User: The target is the bacterial LPS assembly lipoprotein LptE: MRLIALFFILVITGCGYHTPGASDTWVGGEARTLYVQLFDNKTVEPYLENYVTDALIAELSLSRLFELTENPGKADVRLVGEVKTFTDSARSYGSSDRITEYSATMAITVRLLHKNSSDIVWQKNLTRSEDYLATVNKNLQLEGQRLAAIRVSQRLAEDIHAYMLNSF
The starting minibinder is: WQQERRQRRKEYKKLRRKKLIKAIEEAMFKTQQIMLIAARRLRKSKGGSDDSRSAARRILAQMAQLMLKLARLKKRLKW

Advisor: All structures and outcomes here come from predictions, so real binding may differ.

User: What do the binder substitutions Glu26→Ile, Leu36→Ile, Leu60→Asp and Leu68→Met do?

Advisor: They are expected to hurt badly, leaving no reliable pose. In the starting binder, Glu26 pairs with target Arg151, Leu36 rests against target Glu101, Asp131, Tyr132 and Leu133, and Leu68 meets target Leu140. Losing a salt bridge, reshaping two leucines and putting a charge near target Leu133 could all contribute.

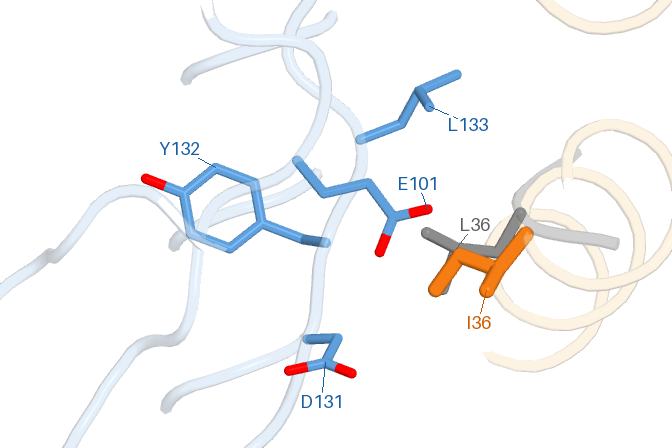
Leu36→Ile is overlaid on the starting pose, with the old side chain gray, the new one orange, and target Glu101, Asp131, Tyr132 and Leu133 blue. These views use one predicted model apiece and draw its polar contacts as dashes; the description keeps to bonds found in a majority of the models.

User: What about Met28→Ser with Ala71→Ile?

Advisor: This step is predicted to boost binding and becomes the baseline. On the binder's first helix, the smaller Ser28 keeps the contact with target Leu147. On the second, Ile71 reaches target Asn139 as well as Glu143, so it may fill space that alanine leaves open. Neither substitution is tested alone.

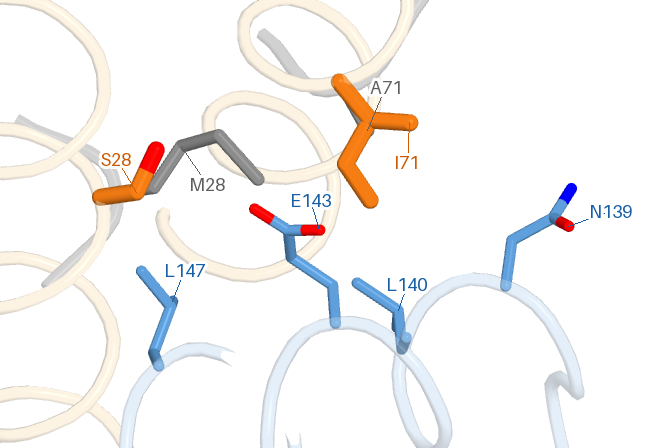
Ala71→Ile and Met28→Ser appear with target Asn139, Leu140, Glu143 and Leu147.

User: And Leu68→Ser with Ile71→Ser?

Advisor: The pair is predicted to diminish binding, so the baseline stays. Ser68 only grazes target Leu140, and Ser71 keeps target Glu143 but loses Asn139. Small polar side chains probably cover this patch too thinly.

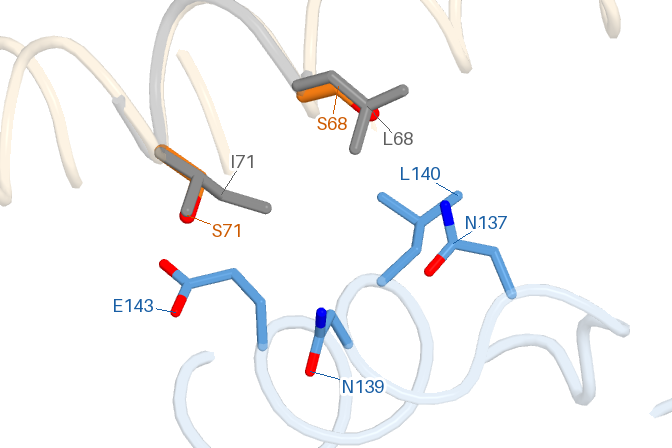
Ile71→Ser and Leu68→Ser appear with target Asn139, Leu140 and Glu143.

User: How do Glu26→Ser, Phe29→Val, Gln32→Lys and Leu68→Ala fare?

Advisor: They are predicted to be very damaging, and the binder cannot be placed with confidence. In the baseline, Glu26 and Phe29 engage target Arg151, Gln32 lies against target Tyr132 and Gly144, and Leu68 covers target Leu140. Three of these shrink, while Lys32 may bury an unpaired charge.

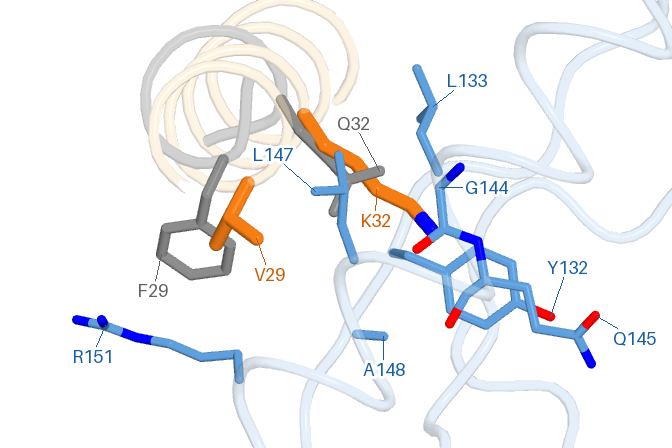
Gln32→Lys and Phe29→Val are overlaid on the baseline pose near target Tyr132, Gly144 and Arg151.

User: What follows from Ser28→Thr and Leu68→Ala?

Advisor: Predicted binding diminishes sharply. Thr28 still meets target Leu147, but Ala68 hardly reaches target Leu140, and binder Met67 trades target Leu147 for Glu143. As with serine, shortening position 68 seems to cost hydrophobic packing, though threonine may share the blame.

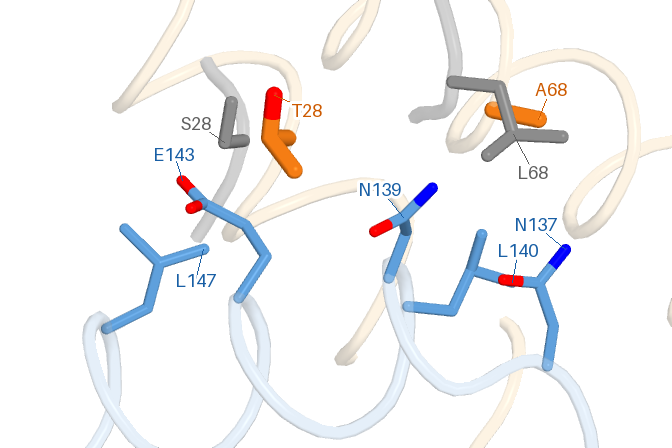
Ser28→Thr and Leu68→Ala appear with target Leu140, Glu143 and Leu147.

User: What about Gln32→Glu and Arg43→Glu?

Advisor: This step is expected to hurt greatly, with no dependable pose. Binder Arg43 forms a salt bridge with target Glu101, so reversing its charge likely brings repulsion. Glu32 also puts an acid where a neutral amide fits against target Tyr132 and Gly144.

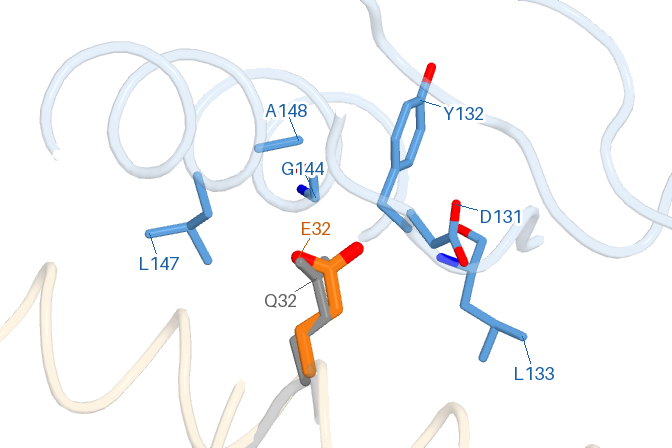
Gln32→Glu is overlaid on the baseline pose near target Tyr132, Gly144 and Leu147.

User: And Glu25→Ile with Leu36→Tyr?

Advisor: Together they are predicted to be severely damaging, and the pose becomes uncertain. Isoleucine cannot keep Glu25's salt bridge to target Arg146, and tyrosine may be too bulky for Leu36's place beside target Tyr132 and Leu133.

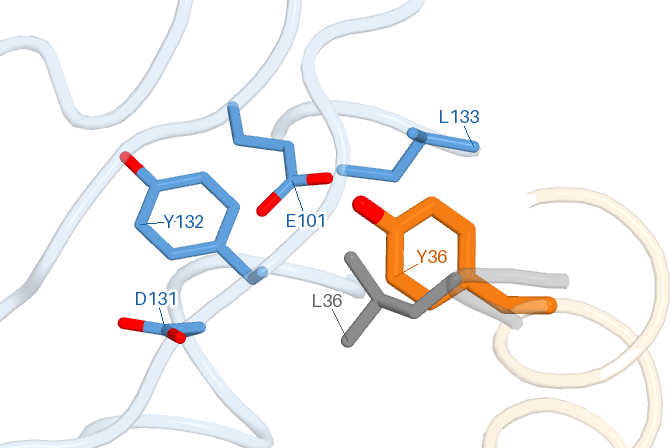
Leu36→Tyr is overlaid on the baseline pose near target Glu101, Asp131, Tyr132 and Leu133.

User: What do Glu26→Gly, Gln32→Gly, Met35→Ala and Arg43→His do?

Advisor: They are predicted to diminish binding greatly, and no clear pose emerges. The original side chains supply salt bridges to target Arg151 and Glu101 and packing against target Tyr132, Leu133 and Gly144. Besides removing those side chains, the step adds two glycines that may loosen the first helix.

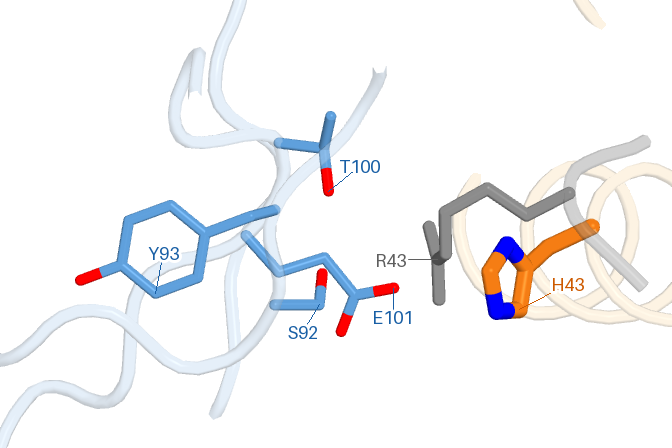
Arg43→His is overlaid on the baseline pose near target Ser92, Thr100 and Glu101.

User: How about Phe29→Trp, Gln33→Leu, Leu36→Phe and Leu60→Tyr?

Advisor: This set is expected to hurt badly, leaving the placement unresolved. Binder Phe29 already lies against target Glu130 and Arg151, and Leu36 against the target strand around Tyr132, so larger rings may crowd both sites. Binder Gln33 and Leu60 make only glancing contacts, but their part cannot be separated.

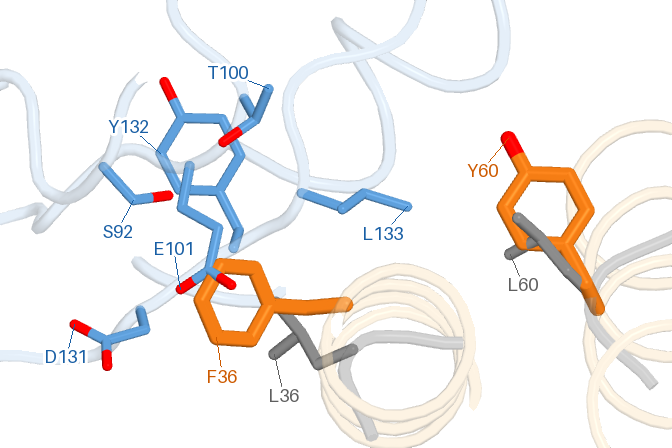
Leu36→Phe and Leu60→Tyr are overlaid on the baseline pose near target Glu101, Tyr132 and Leu133.

User: And Glu25→Lys with Arg43→Gln?

Advisor: The pair is predicted to be highly damaging, with no trustworthy pose. Lys25 would face target Arg146 with a like charge, and neutral Gln43 cannot form the salt bridge to target Glu101. Either could account for the result.

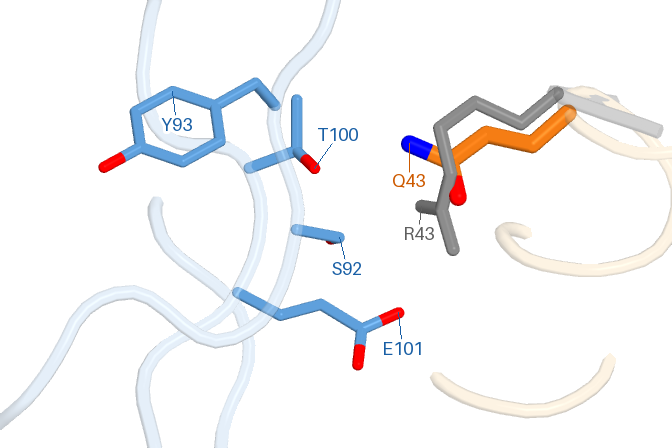
Arg43→Gln is overlaid on the baseline pose near target Ser92, Thr100 and Glu101.

User: What do Gln3→Ser and Gln33→Asp do?

Advisor: They are expected to help, and both join the baseline. Gln33 only brushes target Glu130 and Asp131, whereas Asp33 forms a salt bridge with target Arg151. That charge pair is the likelier cause, since binder position 3 has no lasting target contact before or after.

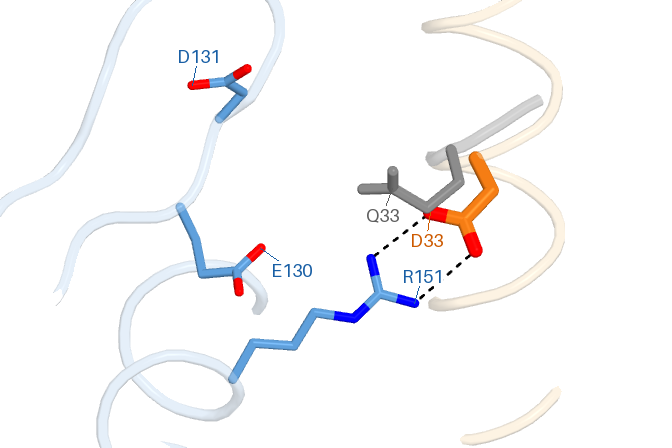
Gln33→Asp appears with target Glu130, Asp131 and Arg151.

User: How do Glu4→Leu, Arg5→Met, Phe29→Leu and Lys74→Arg fare?

Advisor: This step is predicted to be advantageous and becomes the baseline. Leu29 keeps the contacts that Phe29 has by now with target Leu147, Ile150 and Arg151, and adds a backbone hydrogen bond with Arg151. Arg74 retains lysine's salt bridge to target Glu143 and also leans on target Arg146, despite their like charges.

Binder Gln32 gains a hydrogen bond to the backbone of target Gly144, while binder Glu25 trades its salt bridge with target Arg146 for packing against Ile150. Binder positions 4 and 5 have no steady contact. The first helix may sit more snugly, but no single substitution can take the credit.

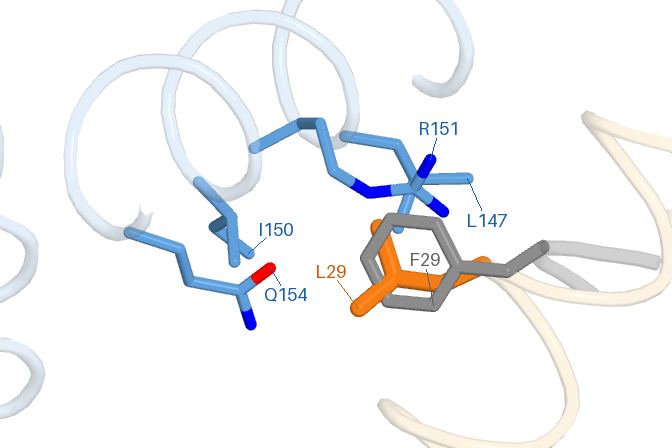
Phe29→Leu appears with target Leu147, Ile150, Arg151 and Gln154.

User: What about Ser28→Asp, Asp33→Asn, Met35→Gln and Leu60→Tyr?

Advisor: Binding is predicted to diminish steeply, with no reliable pose. Asn33 gives up the charge that pairs with target Arg151. Asp28 and Gln35 bring charged or polar groups to target Leu147 and Leu133, probably a poor match for those nonpolar surfaces. The role of Tyr60 is unclear.

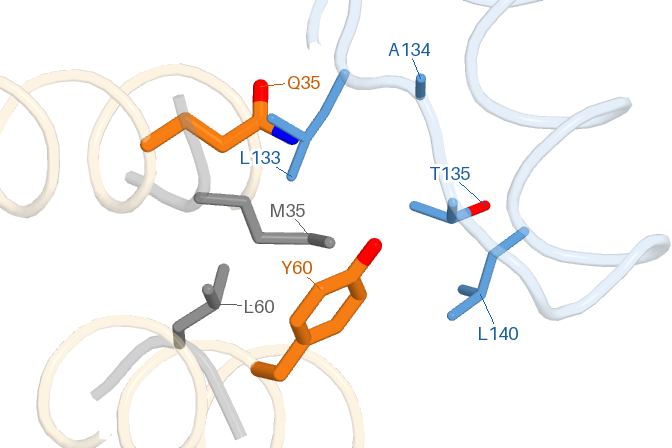
Leu60→Tyr and Met35→Gln are overlaid on the baseline pose near target Leu133, Ala134 and Leu140.

User: And Glu25→Ala, Ser28→Gln, Ala64→Ser and Arg74→Gln?

Advisor: These are expected to hurt greatly, and the binder shifts. Gln28 gains hydrogen bonds to target Glu143 and Arg146, but Ala25 loses target Ile150 and Gln74 loses the salt bridge to Glu143. Ser64, like alanine, just skims target Leu140. Binder Gln32 and Leu36 also lose packing against target Gly144 and Glu101, respectively, so the new bonds apparently fail to compensate.

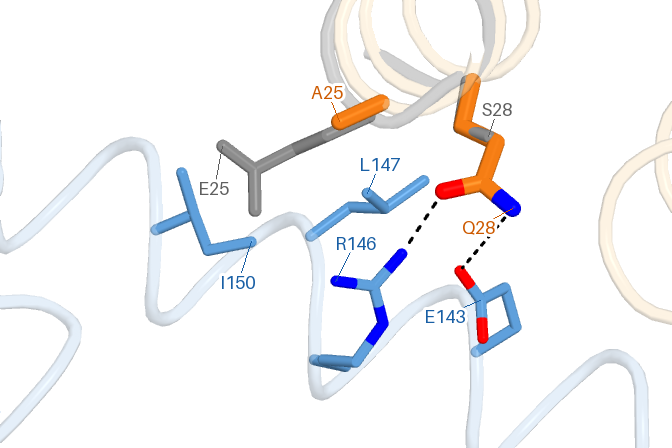
Ser28→Gln and Glu25→Ala appear with target Glu143, Arg146, Leu147 and Ile150.

User: What do Ser28→Ile, Leu29→Met, Gln32→Asp and Arg40→Lys do?

Advisor: They are predicted to be very damaging, leaving the pose in doubt. The Asp32 side chain cannot donate glutamine's hydrogen bond to target Gly144, and Lys40 may bridge target Glu101 and Asp131 less well than arginine. Ile28 and Met29 could also disturb the fit around target Leu147.

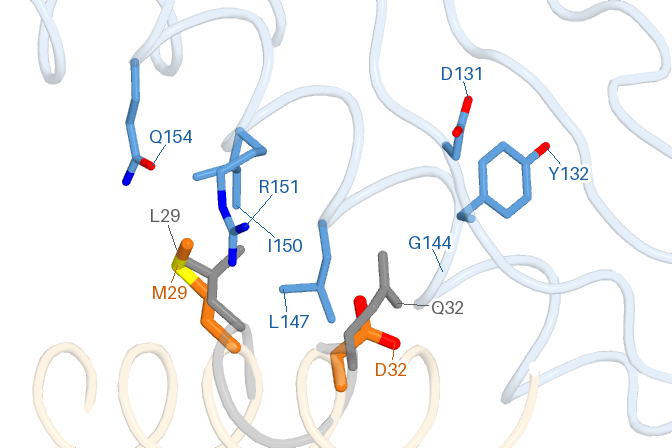
Gln32→Asp and Leu29→Met are overlaid on the baseline pose near target Gly144, Leu147 and Arg151.

User: Which design comes out best, and what does this target want?

Advisor: The best carries Gln3→Ser, Glu4→Leu, Arg5→Met, Met28→Ser, Phe29→Leu, Gln33→Asp, Ala71→Ile and Lys74→Arg. Together they are predicted to boost binding greatly over the start, with a confidently modelled interface: WQSLMRQRRKEYKKLRRKKLIKAIEEASLKTQDIMLIAARRLRKSKGGSDDSRSAARRILAQMAQLMLKLIRLRKRLKW

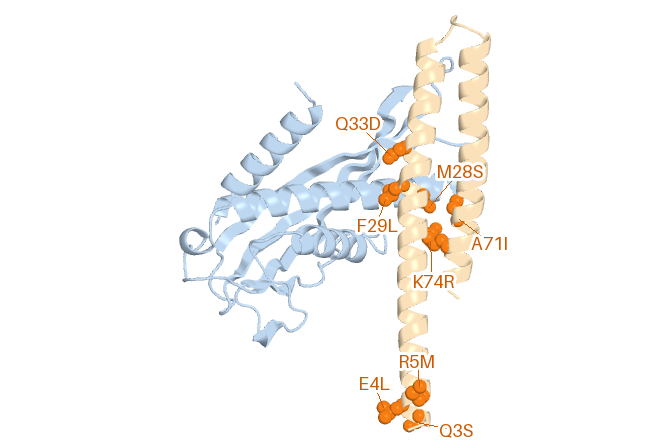
The final complex shows the target in pale blue and the binder in pale orange, with substituted side chains as orange spheres.

The predictions favor aliphatic side chains over the target's hydrophobic patches: binder Leu29 on target Leu147 and Ile150, binder Met35, Leu36 and Ala39 on target Leu133, and binder Met67 and Leu68 on target Leu140. They also favor a small residue at binder position 28, neutral Gln32 against target Gly144, and Ile71 beside target Glu143.

Complementary charges surround this core, with binder Asp33 facing target Arg151, binder Arg40 and Arg43 facing target Glu101, and binder Arg74 facing target Glu143.

Because the substitutions come in groups, the warnings are inferences. The predictions disfavor designs with a charge at 32, an aromatic ring at 36, a short side chain at 68, or no arginine at 43.